The target is an acylphosphatase from Gordonia sp., a member of a family of small enzymes that hydrolyse acyl phosphates; the sequence shown may be one domain of it.

Target sequence: MSATQQRLTAWVHGHVQGVGFRWWTRSRALELGLVGYAANQADGRVLVVAEGPRADLDQLVDWLRNGNTPGQVTLVVDDFSVARRDLQGFHER

The site is formed mostly by loops. It combines the target's N-terminal stretch (M1 to Q5), a turn around G33, L34 and V35, residue P53 beside the strand residues E51 and G52, and the segment from R84 to G89. L30 adds a helical edge. The surface is therefore mixed: M1, A3, L34 and V35 are nonpolar, T4 and Q5 are polar, and R84 and R85 carry positive charge.

The binder is a nanobody, numbered sequentially along the chain shown rather than by an antibody scheme.

Starting design: QVQLQESGGGLVQAGGSLRLSCAASGSGLRINYADWDRQAPGKQRELVATITSSGETDYADSVKGRFTISRDNAKNTVYLQMNSLKPEDTAVYYCNALLRRGLEVLGNYWGQGTQVTVSS

Folding the sequences together gives this model.
């Protein structure tokens, strides 16, 4: 069996730092009722961690790949795993 | 302040029953979906039962047919009815719930746990 929630870990490549990407990712995640964070990485990527029902996480991944995001997303590498179920809110990091 | 509080644990003989409760406290809170996990000494925490906002349920194979998760939205409480208890059910039982306030998703919260001990 599995919990109602899953955990998304998405690595977002492209021109995605310093362009408002984390802010808009947080906004989209909150609309979807997801918890987690979007964090700038030293190598220029943004890490997106989100937890919630799989269908809502799939919508977030679709938005990261195909949505009207700020900057320019060139690649999203996503992974789903067991939710830790210890996150509150959705934050920029 | 947001809290989940488990209650109803205790000592029971094999074959017996217990009912655990998990209540959310805080103004305007609502439980969206909730889980019961358990952790036996020296073991990893395992998911045993889950219930969605619409009341759909699922169970670990080890407890199917013996445990029933349910909810009372008016009391903001989730229950775990545990029947036909076995010594291997001995563990600390934890609830986890995704909490909302109105349209705002607050996130997941864990209770402190309640001890269940099943003697042979």
């Amino acid at each position: 069996m599995s919990a109602t929630q899953q955990r998304l870990t998405a690595w977002v490549h492209g021109h995605v730092q310093g362009v408002g990407f984390r802010w808009w990712t947080r906004s989209r995640a909150l609309e979807l009722g997801l918890v987690g964070y979007a964090a700038n990485q030293a190598d220029g990527r943004v890490l997106v961690v989100a937890e919630g029902p799989r269908a809502d996480l799939d919508q977030l991944v679709d938005w990261l790949r195909n949505g009207n995001t700020p900057g320019q997303v060139t690649l999203v590498v996503d992974d789903f795993s067991v939710a830790r179920r210890d996150l509150q809110g959705f934050h920029e990091r | 302040q947001v809290q989940l509080q488990e209650s109803g644990g205790g000592l029971v003989q094999a074959g017996g029953s217990l009912r655990l409760s998990c209540a959310a406290s805080g103004s305007g809170l609502r439980i969206n979906y909730a889980d019961w996990d358990r952790q036996a000494p020296g073991k990893q925490r395992e998911l045993v039962a889950t219930i969605t906002s619409s009341g759909e349920t699922d169970y670990a194979d080890s407890v199917k047919g013996r445990f029933t998760i349910s909810r009372d939205n008016a009391k903001n409480t989730v229950y775990l009815q545990m029947n036909s208890l076995k010594p291997e059910d001995t563990a600390v039982y934890y609830c986890n719930a995704l909490l909302r306030r109105g349209l705002e998703v607050l996130g997941n919260y864990w209770g402190q746990g309640t001890q269940v001990t099943v003697s042979s």

In the starting model, binder residues D35 (CDR1) and D37 (framework) form salt bridges with target R85. Y33 (CDR1) lies against T4, Q5 and P53, while T50 and D58 (CDR2) and L47 (framework) cover the N-terminus. In CDR3, N108 bonds with Q5, L87 and Q88, and L106 pairs with G89 backbone to backbone. W110 (framework) contacts R85.

All structures and outcomes here are computed, not measured, and whether any design really binds is unknown. Each candidate is compared with the template, the best-ranked design so far.

## Candidate 1: Y59L, L106I and Y109S

The edits are Y59L in CDR2 and L106I and Y109S in CDR3. The candidate ranks far lower than the template, which stays unchanged. In the template, Y59 only grazes target M1, L106 bonds through its backbone to the backbone of G89, and Y109 rests against Q88. The candidate has no reliable modelled placement, so its new contacts cannot be read. One plausible factor is that S109 is too small to cover Q88 as tyrosine does, but the three edits are not separated.

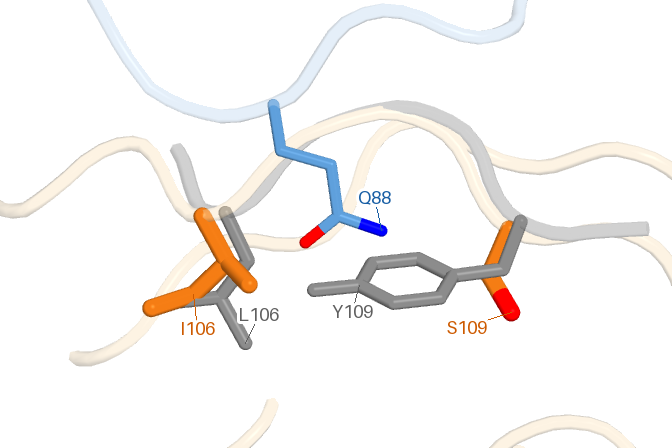
Close-up of L106I and Y109S near target Q88, with the old side chains in gray, the new ones in orange and the target's residues in blue. Throughout, dashed lines are the polar contacts of just the one model drawn; some don't hold up in repeat predictions, and the text doesn't count them.

## Candidate 2: G55D, D58E and N108F

This candidate takes G55D and D58E in CDR2 with N108F in CDR3. Its predicted affinity falls steeply, and none of the edits is kept. G55 has no lasting contact in the template, and D58 lies against target M1. N108 does far more: it bonds with Q5, rests on R85, and forms backbone bonds with L87 and Q88. Phenylalanine cannot replace the polar side chain's hydrogen bonding, which may contribute to the fall. The modelled position is too uncertain to show which contacts survive.

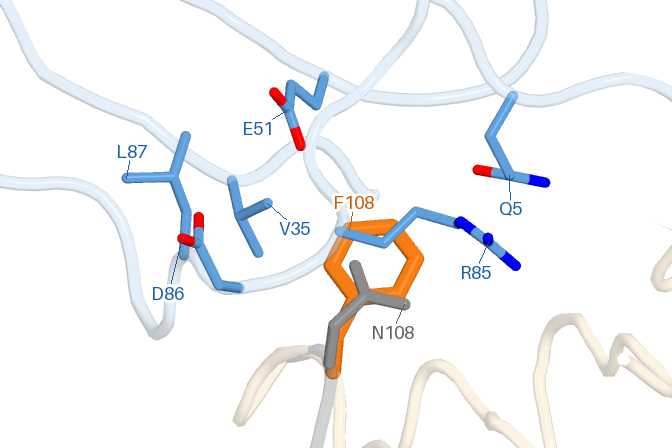
Close-up of N108F, with target residues Q5, V35, E51, R85, D86 and L87.

## Candidate 3: Y33D, Y59E and Y109W

Here Y33D in CDR1 joins Y59E in CDR2 and Y109W in CDR3. The candidate is expected to be a weaker binder, and the template stands. Y33 covers target T4, Q5 and P53 and bonds with Q5; D33 keeps only T4. E59 still just brushes M1, and W109 still rests on Q88. Binder T50 also loses its bond to T4. The clearest loss is at position 33, where a small charged side chain probably offers less cover than a large aromatic one, although the edits are tested together.

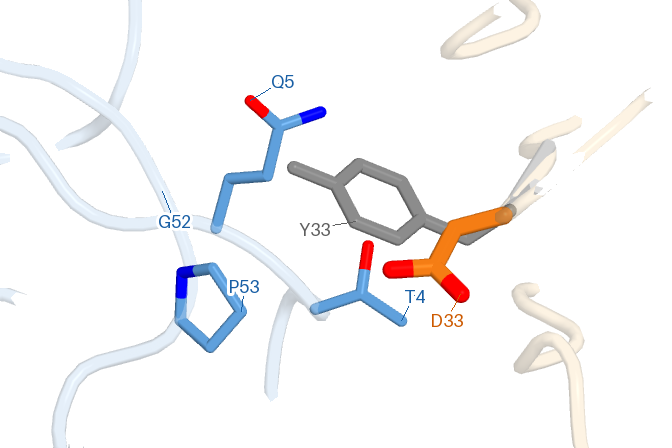
Close-up of Y33D, with target residues T4, Q5, G52 and P53.

## Candidate 4: D35Q and D58A

The edits are D35Q in CDR1 and D58A in CDR2. The predicted effect is strongly negative, so both aspartates remain in the template. D35 forms a salt bridge with target R85, and D58 lies against M1. Glutamine is neutral and cannot keep that salt bridge, a likely part of the loss. Alanine also shortens the side chain facing M1, and the pair does not show how much each edit matters. No dependable pose is available for the candidate.

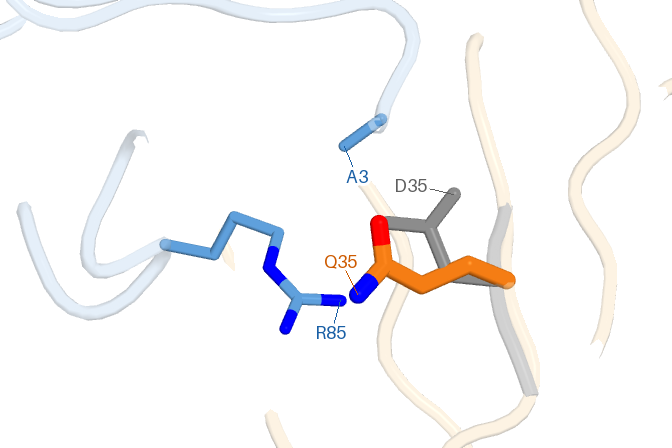
Close-up of D35Q, laid onto the earlier design's pose, with target residues A3 and R85.

## Candidate 5: T50I and G107S

T50I changes CDR2 and G107S changes CDR3. This candidate scores far below the template, which is retained. T50 both touches target M1 and bonds with T4, while G107 lightly meets V35, L87 and Q88. Isoleucine could still offer nonpolar surface to M1, but its side chain cannot hydrogen-bond with T4. That may matter, yet G107S could be equally responsible, and the model does not fix the new interface well enough to decide.

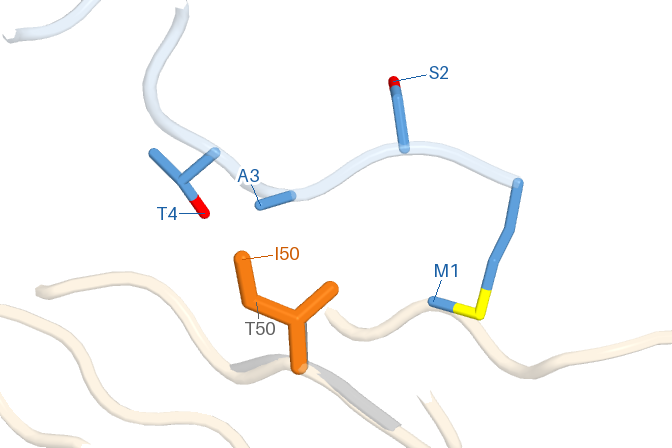
Close-up of T50I, laid onto the earlier design's pose, with target residues M1, S2, A3 and T4.

## Candidate 6: Y33L and Y59Q

The edits are Y33L in CDR1 and Y59Q in CDR2. The candidate ranks higher, and both edits enter the template. L33 still covers target T4 and Q5 but gives up P53 and the bond to Q5. Q59 brushes M1 much as Y59 does. Around them, D35 gains a bond to T4, L47 moves from A3 to T4, and T50 exchanges M1 and its T4 bond for contact with A3. These gains and losses do not clearly explain the predicted improvement.

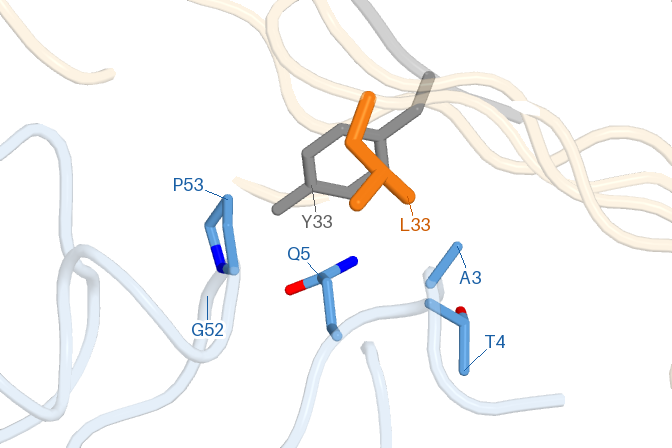
Close-up of Y33L, with target residues A3, T4, Q5, G52 and P53.

## Candidate 7: R100Y, N108T and Y109N

All three edits, R100Y, N108T and Y109N, fall in CDR3. Predicted affinity drops by a large margin, and the template keeps its original residues. R100 only skims target L30, E31 and G33, and Y109 now has a light touch on Q88. N108 is again the busiest of the three, with contacts to Q5, R85, L87 and Q88. Threonine is polar but lacks asparagine's amide group, so it may not reproduce that bonding. The candidate's placement is unresolved, and no single edit can be blamed.

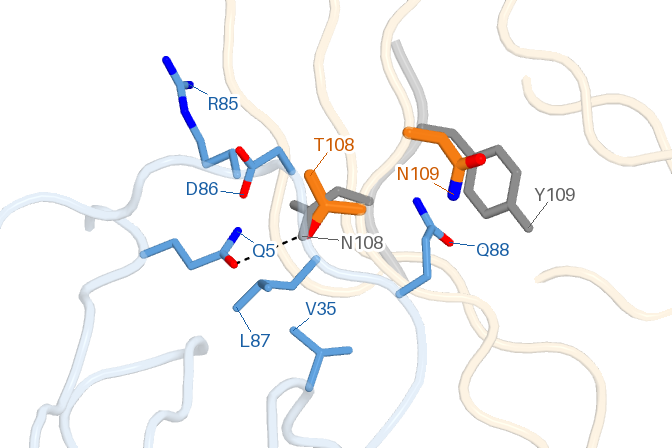
Close-up of N108T and Y109N, with target residues Q5, V35, R85, D86, L87 and Q88.

## Candidate 8: T52D and V105I

This pair comprises T52D in CDR2 and V105I in CDR3. It scores level with the template, so neither edit is carried forward. The slight contact at position 52 shifts from target A3 to T4. I105 stays against G33 but loses L30. Elsewhere, N96 gains a bond to the backbone of R85 and L47 swaps T4 for A3, while T50 leaves A3 and L98 leaves Q5. Valine and isoleucine are both aliphatic, which may be why the second edit is tolerated in this pair.

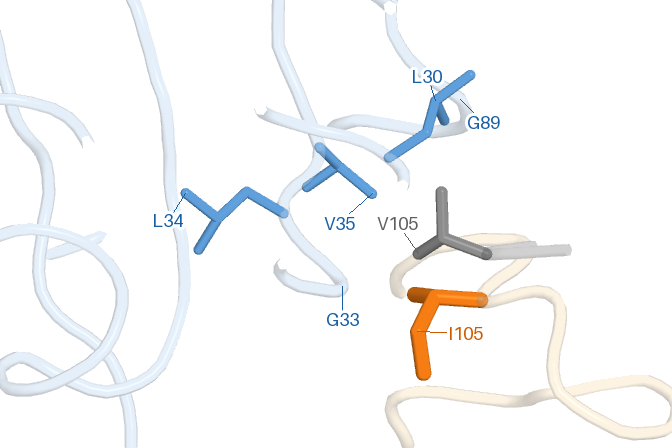
Close-up of V105I, with target residues L30, G33, L34, V35 and G89.

## Candidate 9: N32K, L33Y and G55S

N32K and L33Y alter CDR1, and G55S alters CDR2. The candidate is predicted to bind less well, leaving the template as it is. K32 keeps a faint contact with target G33 but loses P53, whereas Y33 holds T4 and Q5 and adds P53. S55, like G55, makes no lasting contact. T50 recovers M1 and a bond to T4, while D35 loses its own bond to T4. The local contacts at position 33 improve, so they do not explain the lower rank.

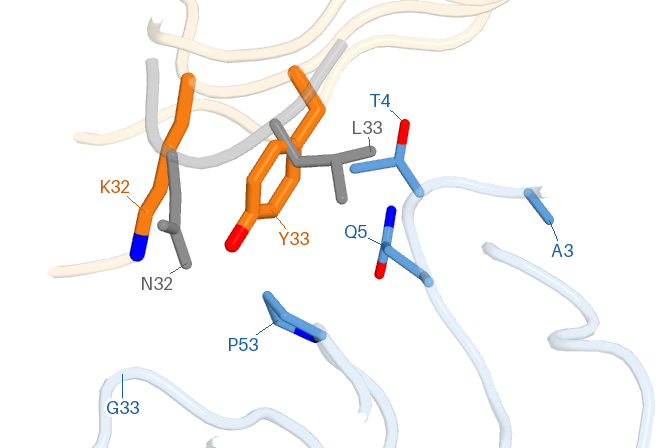
Close-up of L33Y and N32K, with target residues A3, T4, Q5, G33 and P53.

## Candidate 10: T50D and N96D

T50D lies in CDR2 and N96D in CDR3. The candidate falls far below the template, which is unchanged. T50 rests on target A3 and T4, and N96 has light contact with Q5 and R85. A charged aspartate is poorly suited to nonpolar A3, which may count against the first edit. Charge alone gives no such reason at position 96, close to the positive R85. The new pose is unreliable and the edits are not isolated.

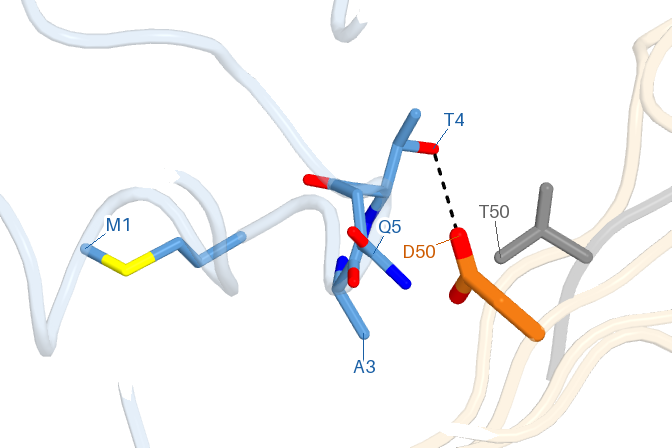
Close-up of T50D, with target residues M1, A3, T4 and Q5.

## Candidate 11: N32K and L33Y

This candidate has only the two CDR1 edits, N32K and L33Y. It is expected to be a weaker binder, and the template keeps N32 and L33. K32 has no lasting contact, while Y33 again covers target T4, Q5 and P53. T50 gains a bond to T4 and N96 one to the backbone of R85, but D35 loses its bond to T4. Since the predicted drop appears without G55S, that serine is not needed to produce it. The contacts still do not account for the drop.

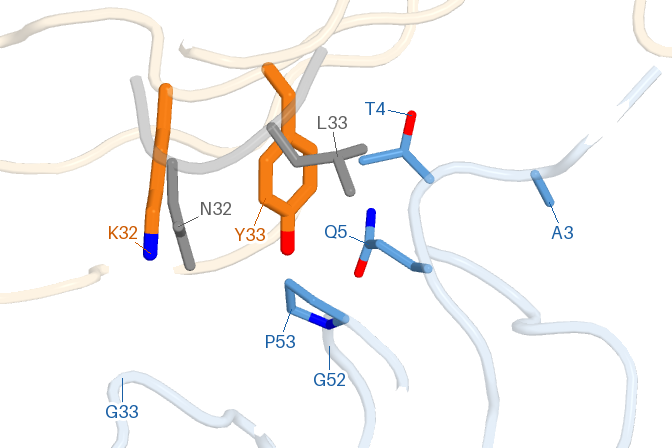
Close-up of L33Y and N32K, with target residues A3, T4, Q5, G33, G52 and P53.

## Candidate 12: D35S, D58N and Y109F

The edits are D35S in CDR1, D58N in CDR2 and Y109F in CDR3. The predicted effect is negative and large, and all three are dropped. D35 bonds with target T4 and forms its salt bridge with R85; D58 touches M1 and bonds to the backbone of S2; Y109 lightly meets Q88. Serine is uncharged, so the D35 salt bridge cannot persist, a probable contributor. The other edits may also matter, and the candidate's interface is not clearly resolved.

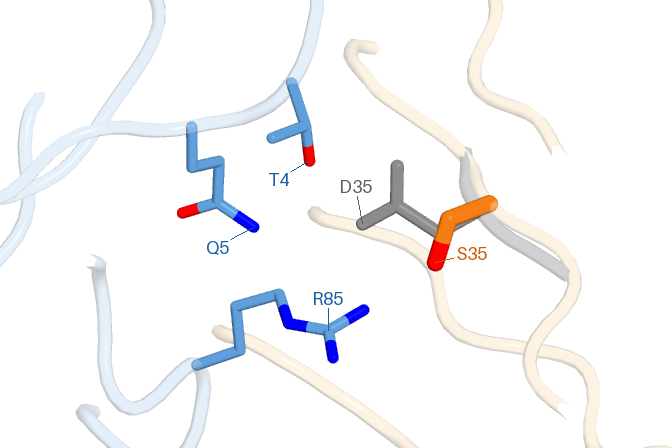
Close-up of D35S, laid onto the earlier design's pose, with target residues T4, Q5 and R85.

## Candidate 13: L98F and R100F

Both edits, L98F and R100F, place phenylalanine in CDR3. Predicted affinity rises, and the pair joins the template. F98 keeps target Q5 and adds V35, while F100 replaces a light touch on L30, E31 and G33 with firmer contact on G33. V105 also reaches V35. Some contacts disappear: L47 with T4, T50 with A3, and the bond from N108 to the backbone of L87. Greater nonpolar cover near V35 is a plausible reason for the gain, although the two phenylalanines are not tested apart.

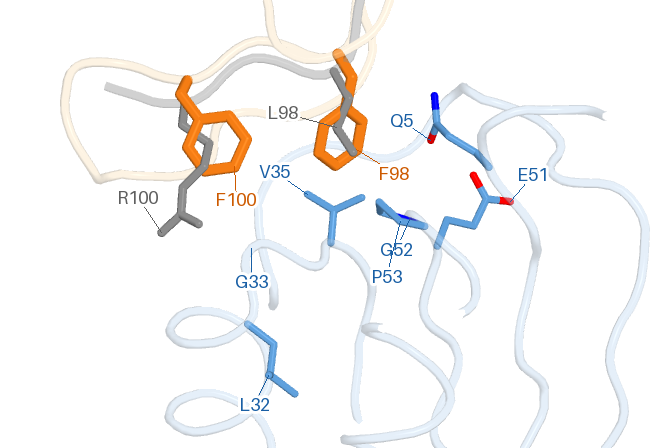
Close-up of L98F and R100F, with target residues Q5, L32, G33, V35, E51, G52 and P53.

## Candidate 14: Q59Y and F100R

Q59Y in CDR2 and F100R in CDR3 each restore a starting residue. The candidate ranks lower, so the template keeps Q59 and F100. Y59 brushes target M1 just as Q59 does, but R100 touches G33 only lightly where F100 rests against it. V105 loses V35, although T50 gains M1 and N96 gains a bond to the backbone of R85. The loss of nonpolar contact at position 100 may contribute, but Q59Y is present too.

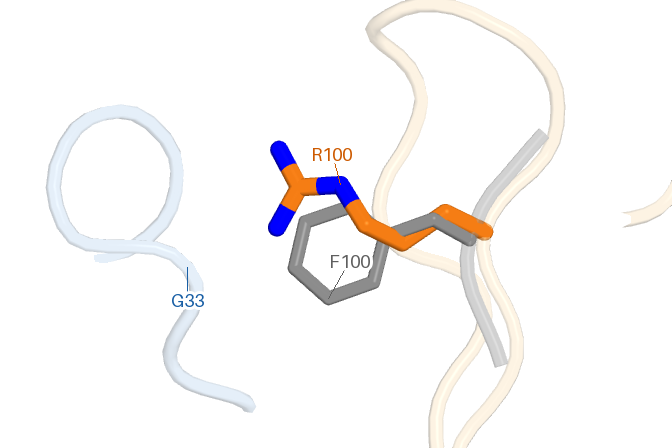
Close-up of F100R, with target residue G33.

## Candidate 15: L33Y and D58E

The edits are L33Y in CDR1 and D58E in CDR2. The computed ranking barely moves, and the template is not replaced. Y33 and L33 cover the same target residues, T4, Q5 and P53. E58 stays against M1 but loses the bond to the backbone of S2. T50 gains a bond to T4 and N96 one to the backbone of R85, while F100 leaves G33 and V105 leaves V35. Both acids are negatively charged, which may help this pair to be tolerated.

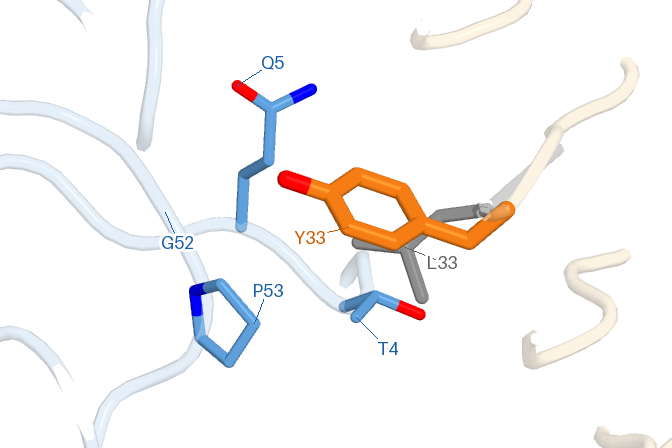
Close-up of L33Y, with target residues T4, Q5, G52 and P53.

## Candidate 16: N32K, L33Y and Q59Y

N32K and L33Y in CDR1 are combined with Q59Y in CDR2. The candidate is expected to be a stronger binder, and all three edits enter the template. K32 makes no lasting target contact, Y33 covers T4, Q5 and P53 as L33 does, and Y59 still only brushes M1. T50 gains M1 and a bond to T4, and N96 gains a bond to the backbone of R85. Against this, F100 leaves G33 and V105 leaves V35. Much the same shifts accompany the neutral L33Y and D58E pair, so the contacts do not explain the gain.

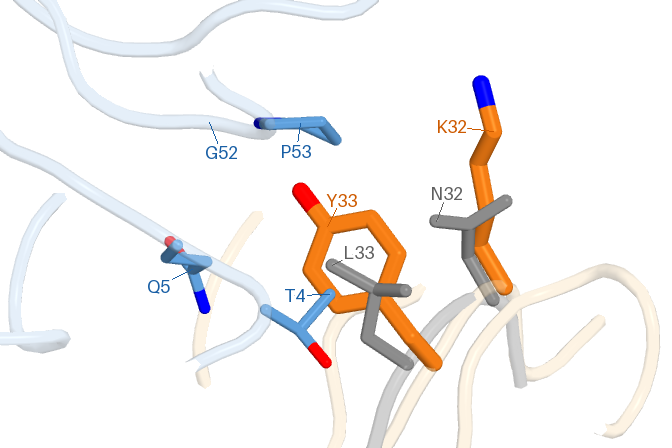
Close-up of L33Y and N32K, with target residues T4, Q5, G52 and P53.

## Candidate 17: I51L and L106Y

I51L lies in CDR2 and L106Y in CDR3. The candidate scores below the template, and neither edit is adopted. L51 has the same slight contact with target T4 as I51, and Y106 preserves the backbone bond to G89. The losses lie elsewhere: T50 no longer bonds with T4, F98 leaves Q5, and N108 loses its bond to the backbone of L87. These losses fit the lower rank, but they cannot be assigned to one edit.

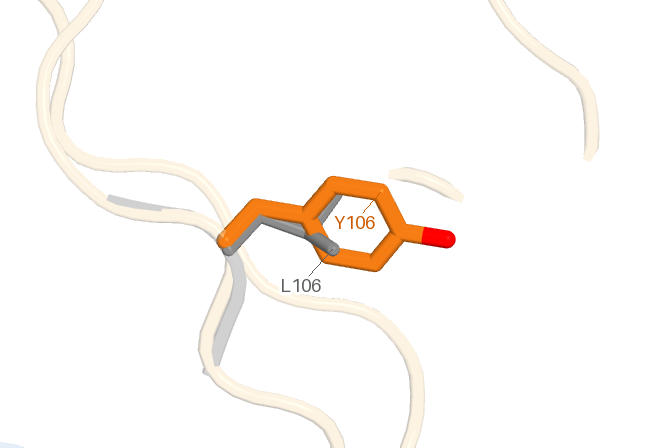
Close-up of L106Y, with no target residue close enough to be drawn.

## Candidate 18: Y59K and L106F

This candidate pairs Y59K in CDR2 with L106F in CDR3. Its predicted affinity is essentially unchanged, and the template remains in place. K59 brushes target M1 as Y59 does, and F106 keeps the backbone bond to G89. No other listed contact changes. The unchanged contacts agree with the neutral result, since position 106 meets the target through its backbone.

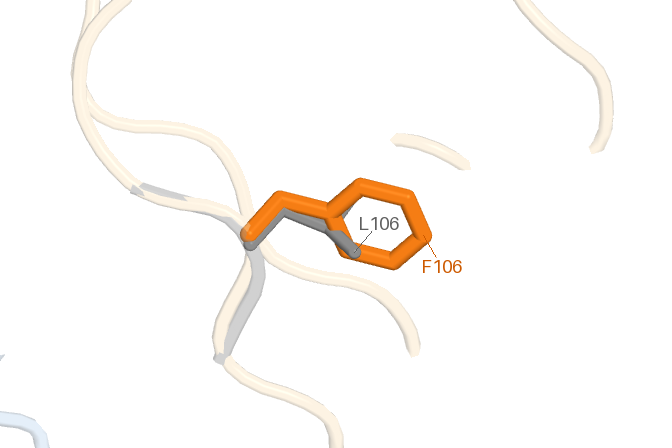
Close-up of L106F, with no target residue close enough to be drawn.

## Candidate 19: Y59I and Y109G

Y59I changes CDR2 and Y109G changes CDR3. The candidate is predicted to be a weaker binder, and the template is kept. I59 still grazes target M1, but G109 loses the contact with Q88. T50 loses its bond to T4 and D58 its bond to the backbone of S2, while D35 gains bonds to T4 and L47 gains contact with S2. Glycine has no side chain to cover Q88, a likely part of the fall, though Y59I is not excluded.

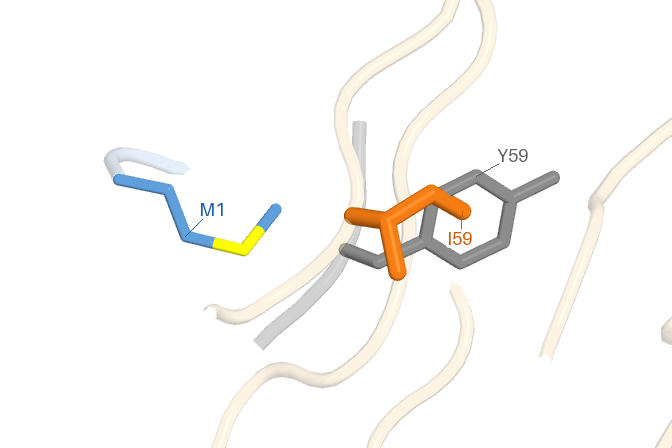
Close-up of Y59I, with target residue M1.

## The best-ranked design

The best-ranked design is the template set by N32K, L33Y and Q59Y. It differs from the starting design at three positions, N32K, L98F and R100F, because positions 33 and 59 have returned to tyrosine. It ranks far above the start, and its modelled interface is well defined.

Final design: QVQLQESGGGLVQAGGSLRLSCAASGSGLRIKYADWDRQAPGKQRELVATITSSGETDYADSVKGRFTISRDNAKNTVYLQMNSLKPEDTAVYYCNAFLFRGLEVLGNYWGQGTQVTVSS

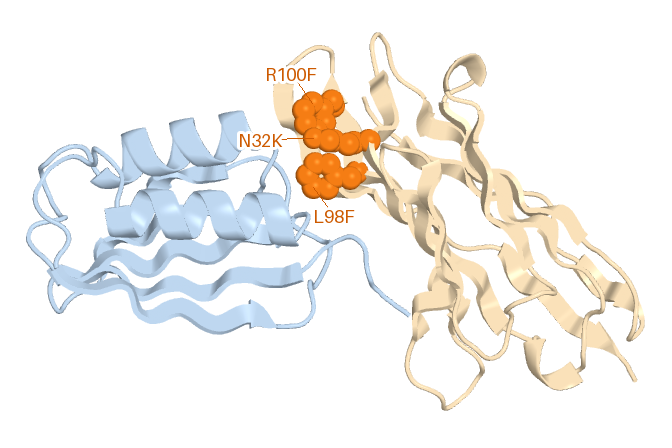
The whole final complex, with the target in pale blue, the binder in pale orange and the side chains that differ from the start as orange spheres.

## What this target wants from a binder

The predictions favor a binder that places negative charge against target R85. D35 and D37 both do so; D37 is never edited, and both candidates that neutralise D35 fall sharply, though D58 changes alongside it each time. At position 33, a sizeable side chain, tyrosine or leucine, suits T4 and Q5, whereas aspartate covers less.

Around the N-terminus, the small, polar T50 is worth keeping: isoleucine and aspartate both accompany large predicted losses. Aspartate at 58 is the safest choice, with glutamate tolerated in one pair but not in another combination. Position 59 has only slight contact and accepts several residues, so its effect depends on its partners or remains unclear.

In CDR3, phenylalanine at 98 suits Q5 and V35. Phenylalanine at 100 arrives with that gain, but its contact with G33 is absent from the final model, so its own value is uncertain. N108 is best left alone, since phenylalanine and threonine both accompany steep falls. Every replacement of Y109 also ranks lower, always with other edits present. Position 106 works through its backbone, and its side chain matters less clearly.

What to avoid, then, is removing the charge facing R85, trimming the cover over Q5 and Q88, or disturbing N108's polar contacts. Lysine at 32 calls for caution: it accompanies lower ranks before the phenylalanines are present and a higher one afterwards, without a lasting contact to explain either.